# Reading a nanobody interface on a META domain protein

The target was a META domain-containing protein from Ideonella, possibly a single domain of it, and the binder was a 117-residue nanobody.

Target sequence: MEHRPLRGTYWKVVELGGAKVAVSDRVQEPHLNFSASELRVSGSSGCNRLMGSFEHQGAALKFGPLAGTRMACLEPALASQEQQIFTQLQRVRSYRIHGDDLALLDATGQVSLKLQSVMLR

Starting nanobody: QVQLQESGGGLVQAGGSLRLSCAASGSLFGGMMVGWYRQAPGKQRELVAVIFGDGTFYADSVKGRFTISRDNAKNTVYLQMDSLRPEDTAVYYCNAVDMVIVGDDYWGQGTQVTVSS

Computed backbone of the complex, before any changes:
Amino acid sequence: MEHRPLRGTYWKVVELGGAKVAVSDRVQEPHLNFSASELRVSGSSGCNRLMGSFEHQGAALKFGPLAGTRMACLEPALASQEQQIFTQLQRVRSYRIHGDDLALLDATGQVSLKLQSVMLR
Amino acid sequence: QVQLQESGGGLVQAGGSLRLSCAASGSLFGGMMVGWYRQAPGKQRELVAVIFGDGTFYADSVKGRFTISRDNAKNTVYLQMDSLRPEDTAVYYCNAVDMVIVGDDYWGQGTQVTVSS
Repeated sequence: MEHRPLRGTYWKVVELGGAKVAVSDRVQEPHLNFSASELRVSGSSGCNRLMGSFEHQGAALKFGPLAGTRMACLEPALASQEQQIFTQLQRVRSYRIHGDDLALLDATGQVSLKLQSVMLR
Repeated sequence: QVQLQESGGGLVQAGGSLRLSCAASGSLFGGMMVGWYRQAPGKQRELVAVIFGDGTFYADSVKGRFTISRDNAKNTVYLQMDSLRPEDTAVYYCNAVDMVIVGDDYWGQGTQVTVSS
């Protein structure tokens, strides 16, 4: 089975803390991109862009400081989800990829986020 | 506490250039995310550009025309705006986010940019 690389892949967030992410036509889908050439992560938390750094060695993965832009997030469920994305990312210590599926894991090995690769044009 | 002061706004003809500055006092920008936002009359405030560490992001409407940069020695962030268009007319605001102190962010008072055709 061929696995997608962590870096250089568009990763759509599909689960957060064991629950499916909410979708809305009014905001961008939550997603992550790990730069193929530099130790930078970027993406969307829905209402806002997120940016930061990461460390990566084998299956070990840890995010450095992460920040989000300050666009208004008027729907309470989306605002709560946005904050949970930042909280869960800070807990990540490792990852696993199986085919098109990415799991980001905390220090206890529990899944913090599940993501799926999306082929972008 | 950080205080932000924007400068460099003004009136310019379409196709012209301006450089906005956001100077911080009271504390260094350090590891903060700094962004430029703009608000035109009757519209919601929108993100223009952001810098965080070595990373940058630009709104699609300004990519290739605007450049955000940071001068840590001067504790200042710049927005170089080239090839200006009338639709770039807005009040431009600087924002800094301090991730060390949860929930704290800082906004400037804004600087008017007006692009005439």

The site spanned target strands carrying Arg40, Arg49, Met51, Gly52 and Pro65 to Gly68, loop residues including Glu38, Thr69, Arg70 and Met71, and helical Gln90. Numbering is sequential along each chain, rather than by an antibody scheme.

All structures and outcomes here were predicted, and none was checked by experiment. Each candidate was compared with the template, the best design so far. Substitutions always refer to the nanobody, whose starting version the model could not place reliably on the target.

## CDR2 and the base of CDR3

The first candidate, F52G in CDR2, was predicted to be harmful. It stripped away an aromatic side chain, but with neither version docked convincingly, no particular contact could be blamed.

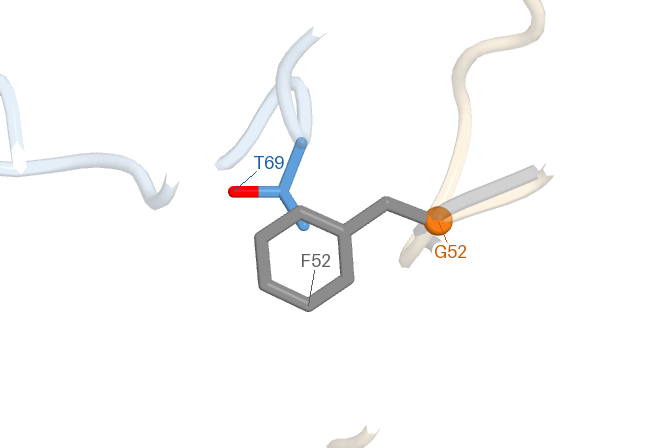
F52G near target Thr69, with the old binder laid onto the new pose; in close-ups the old side chain is gray, the new one orange and target residues blue. Each close-up shows one of several predicted models, with close polar atoms joined by dashes; the text counts only contacts that most of the models share.

With V97T in CDR3, predicted affinity fell. Threonine resembles valine in shape but replaces a methyl with a hydroxyl. The binding mode remained uncertain, leaving the decline unexplained.

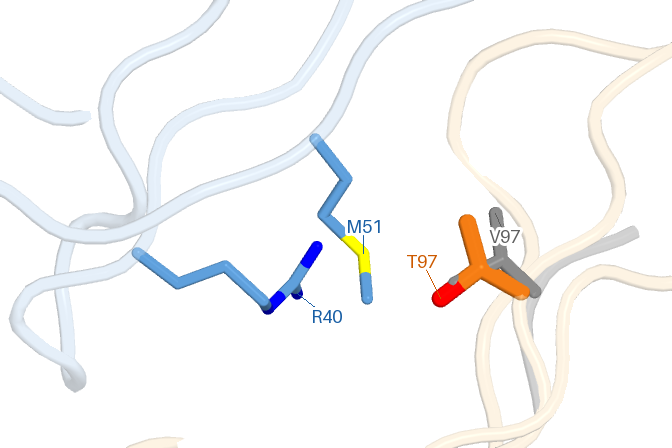
V97T near target Arg40 and Met51, with the old binder laid onto the new pose.

F57R in CDR2 made the nanobody less likely to bind, by the model. An added positive charge might suit an arginine-rich site poorly, though there was no dependable pose to support that inference.

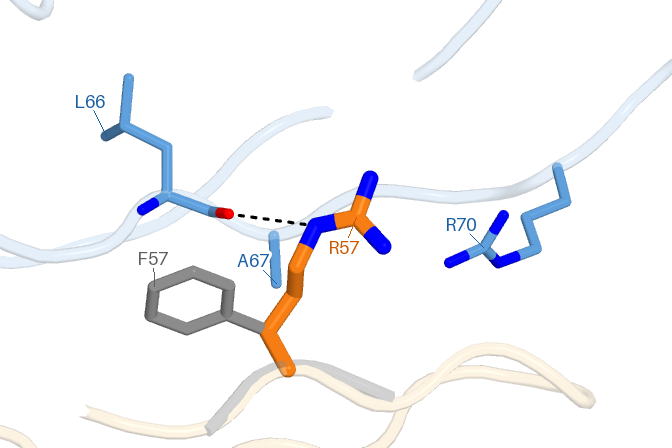
F57R near target Leu66, Ala67 and Arg70, with the old binder laid onto the new pose.

When V50L and F52D were combined in CDR2, the modelled interface deteriorated. One enlarged a hydrophobic side chain and the other swapped a ring for a charge. Docking stayed unresolved, and their effects could not be separated.

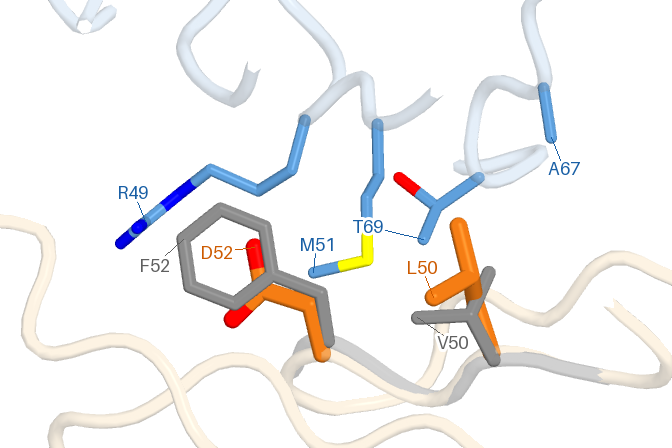
V50L and F52D near target Arg49, Met51, Ala67 and Thr69, with the old binder laid onto the new pose.

F52V alone was predicted to be harmful. Again no clear pose emerged, but the result suggested that a small hydrophobic side chain could not stand in for phenylalanine.

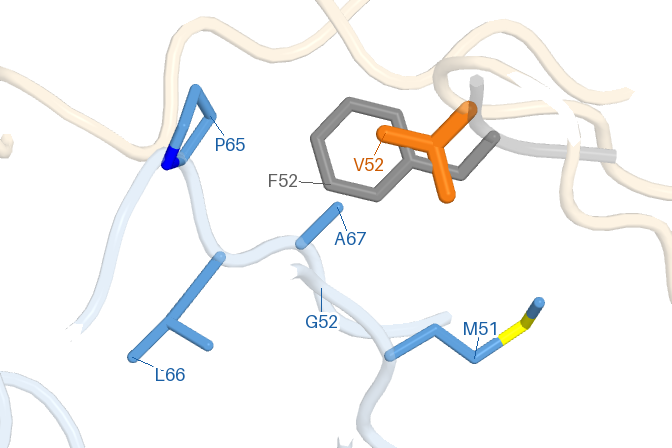
F52V beside target Met51, Gly52 and Pro65 to Ala67.

Pairing F52V with F57W lowered predicted affinity. A larger ring at 57 did not make up for the smaller residue at 52, and the placement was still unreliable. The starting nanobody remained the template.

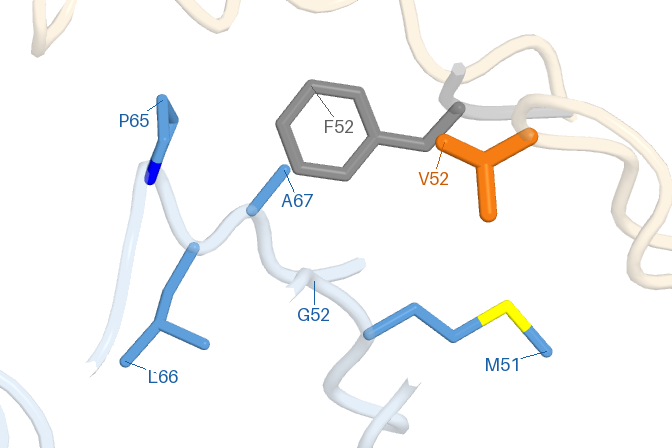
F52V, from the paired candidate, beside target Met51, Gly52 and Pro65 to Ala67.

With G55M in CDR2, the modelled interface improved. The nanobody now adopted a credible pose, in which Met55 lay against target Arg40, Met51 and Gly52. Glycine has no side chain to offer, whereas flexible methionine can plausibly fit against another methionine and the hydrocarbon stem of an arginine. This candidate became the template.

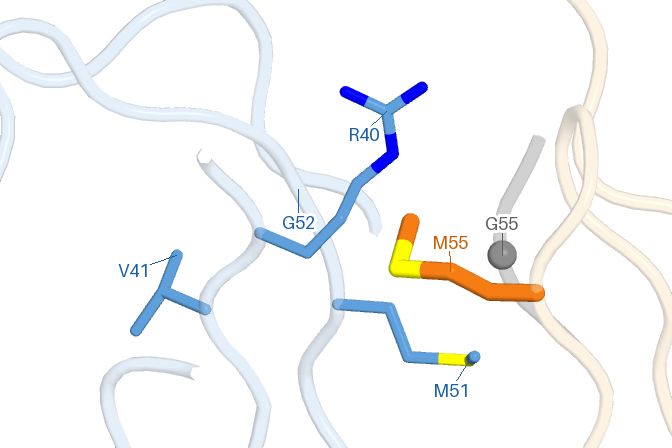
G55M beside target Arg40, Val41, Met51 and Gly52.

## Around target Arg70 and Arg49

G103V in CDR3 was predicted to be harmful. Gly103 had only grazed target Arg70, yet with valine the pose became uncertain. So faint a contact explained little; the loop may have needed glycine's backbone freedom.

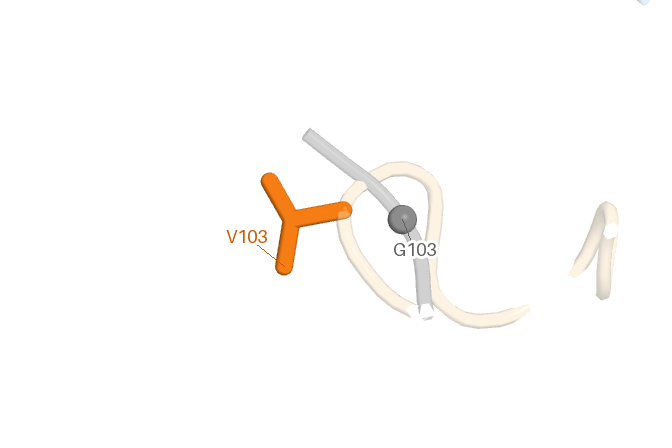
G103V, with no target residue close enough to be drawn.

Predicted affinity fell sharply with N95R, at the base of CDR3. Asn95 had rested against target Arg70, and the variant could no longer be placed reliably. A long, positive side chain beside another arginine probably brought both crowding and repulsion.

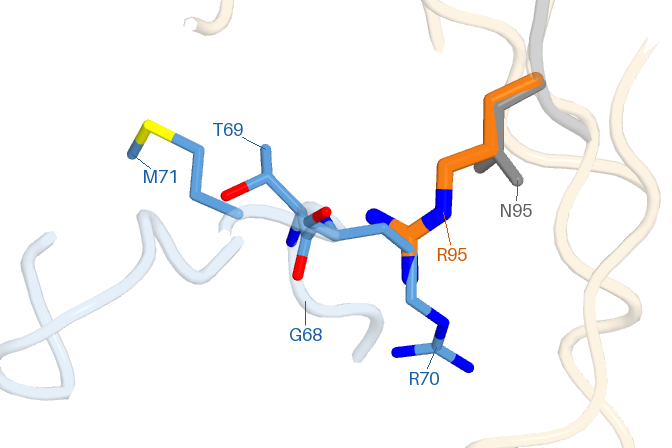
N95R near target Gly68 to Met71, with the variant laid onto the earlier design's pose.

T56I and F57P together, in CDR2, left the nanobody far less likely to bind, by the model. Thr56 had brushed target Met51 and Phe57 had leaned on target Arg49; afterwards no trustworthy pose remained. Proline removes the aromatic ring and constrains the backbone, making it a suspect, but neither substitution was tested alone.

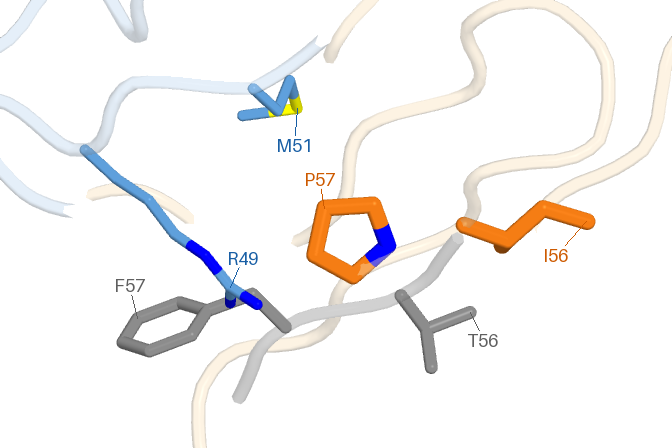
T56I and F57P beside target Arg49 and Met51.

D105A in CDR3 was predicted to be very harmful. Asp105 had formed a salt bridge with target Arg70, and without its carboxylate the model lost track of the binding mode. That charge pair appeared to be an anchor.

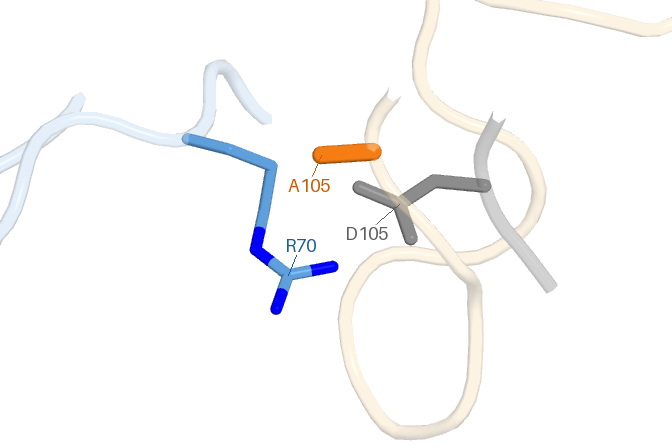
D105A beside target Arg70.

## The strand face and the loops over it

The modelled interface deteriorated with M55E in CDR2. Glu55 kept Met55's contact with target Met51 but lost Arg40 and Gly52, and binder Asn95 also came away from target Arg70. Although an acid near Arg40 might look attractive, this position seemed to need hydrophobic packing more than charge. Met55 stayed.

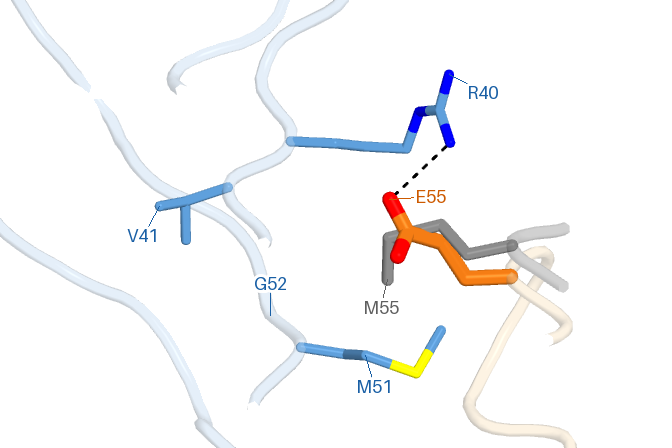
M55E beside target Arg40, Val41, Met51 and Gly52.

With F57Y in CDR2 and M99V in CDR3, predicted affinity rose substantially. Tyr57 retained phenylalanine's contact with target Arg49 and also reached Met51. Where Met99 had only skimmed target Leu66, Val99 settled against Pro65. Aromatic rings lie well along arginine, and compact valine suits proline's nonpolar ring, so either could have contributed. Both were carried into the new template.

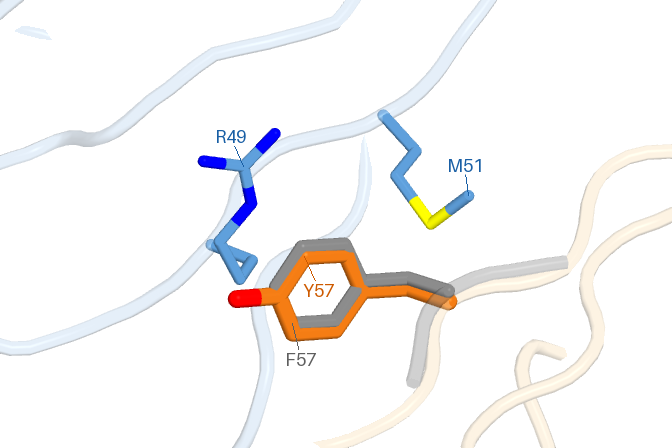
F57Y, from the paired candidate, beside target Arg49 and Met51.

M33P in CDR1 was predicted to be severely harmful. Met33 had stretched across target Met51, Ala67, Gly68 and Thr69, and the proline variant had no settled pose. Proline is too short to span that surface and may also have distorted the backbone.

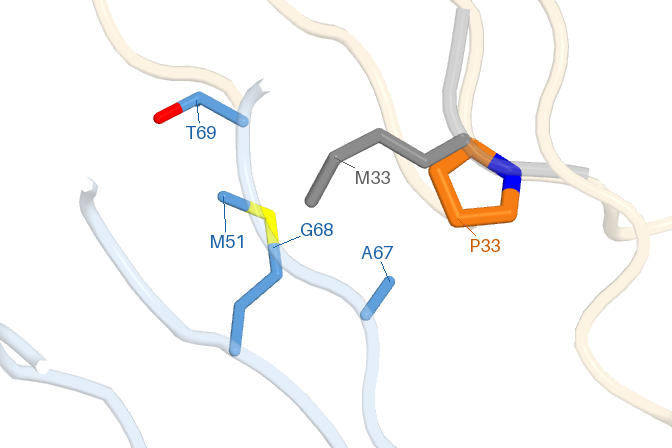
M33P beside target Met51 and Ala67 to Thr69.

G53L in CDR2 made the nanobody more likely to bind, by the model. Gly53 had made no consistent contact, while Leu53 nestled against target Arg40 and Gly52. It probably extended the hydrophobic cover that Met55 gave this patch, where the target's glycine leaves room for a partner's side chain. Leu53 joined the template.

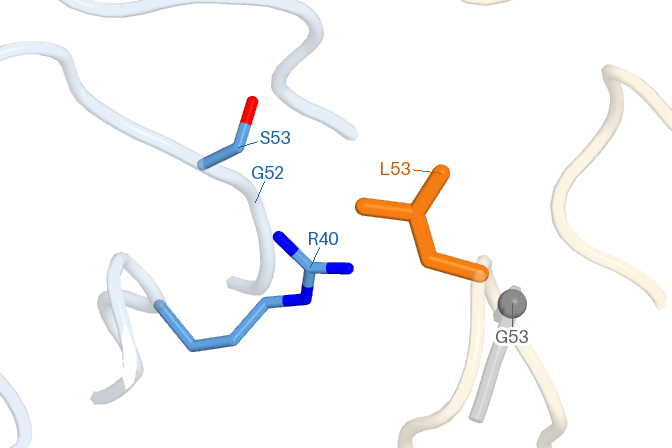
G53L beside target Arg40, Gly52 and Ser53.

The modelled interface deteriorated markedly with V97P and V99S in CDR3. Pro97 still touched target Arg70, as valine had. Ser99 gave up the packing against target Pro65 and made a hydrogen bond to Arg70 involving the backbone, while binder Val100 gained contact with target Leu66. New contacts were therefore no guarantee of improvement. Lost hydrophobic packing or a reshaped loop could have been responsible, but the pair did not reveal which.

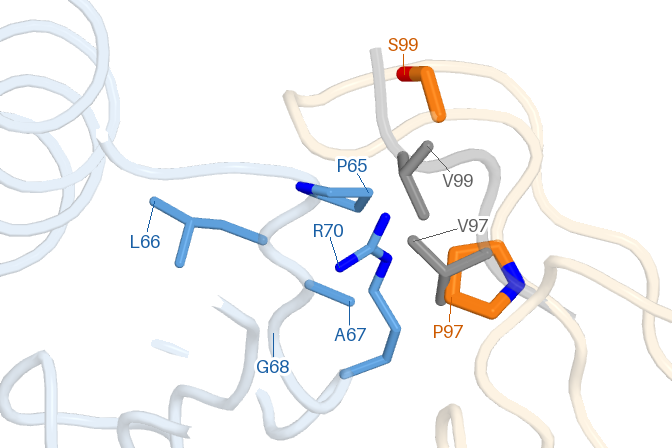
V97P and V99S beside target Pro65 to Gly68 and Arg70.

N95H in CDR3 lowered predicted affinity. His95 met target Arg70 as asparagine had, but binder Val97 lost its contact with that residue. Together with N95R, this suggested little room for a larger side chain at 95.

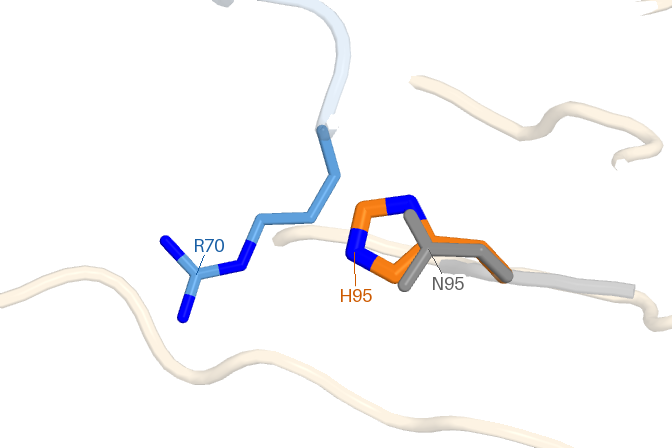
N95H beside target Arg70.

F52W in CDR2 was predicted to be harmful. Phe52 had covered target Met51, Gly52, Pro65, Leu66 and Ala67, and tryptophan kept all but Ala67. Binder Tyr37 gained contact with target Met71, but Leu53 lost its hold on target Arg40 and Gly52. The bigger ring apparently displaced its neighbour. Since smaller replacements had also fared worse, phenylalanine seemed the best fit among those tried.

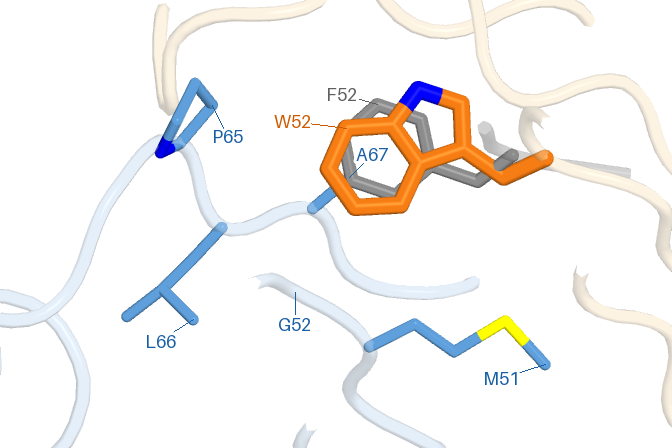
F52W beside target Met51, Gly52 and Pro65 to Ala67.

## The resulting complex

The best design overall carried G53L, G55M, F57Y and M99V. It was far more likely to bind than the starting nanobody, by the model, and its interface was predicted with confidence.

Final nanobody: QVQLQESGGGLVQAGGSLRLSCAASGSLFGGMMVGWYRQAPGKQRELVAVIFLDMTYYADSVKGRFTISRDNAKNTVYLQMDSLRPEDTAVYYCNAVDVVIVGDDYWGQGTQVTVSS

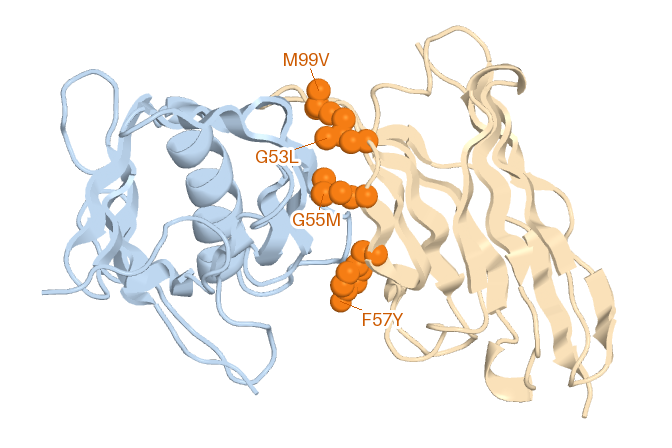
The whole final complex, with the target pale blue, the binder pale orange and the side chains that differ from the start as orange spheres.

## What this target wants from a binder

On the target's strands, the predictions favored close hydrophobic cover. Binder Phe52 spanned Met51, Gly52 and Pro65 to Ala67, while the long side chain of Met33 ran from Met51 to Thr69. Nonpolar Leu53 and Met55 covered target Arg40 and Gly52. An aromatic Tyr57 against target Arg49 and a compact Val99 against Pro65 were favored as a pair.

Around target Arg70, the predictions favored an acid at binder position 105, a small neutral asparagine at 95 and valine at 97. Framework residues completed that setting: Tyr37 and Trp107 lay against Arg70, and Tyr37 also hydrogen-bonded to its backbone.

Other modelled contacts were never probed alone. Binder Leu47 and Val50 met target Thr69, Ile101 reached Gln90, and Asp54 formed a salt bridge with Arg40 while sitting near the like-charged Glu38.

The predictions argued against resizing Phe52, enlarging Asn95, removing the charge of Asp105, or introducing glutamate at 55, arginine at 57, threonine at 97 or valine at 103. Proline was disfavored at 33, and also appeared in unsuccessful pairs at 57 and 97. Overall, the model favored adding hydrophobic side chains in place of the CDR2 glycines at 53 and 55 while preserving the snug, charge-matched arrangement around target Arg70.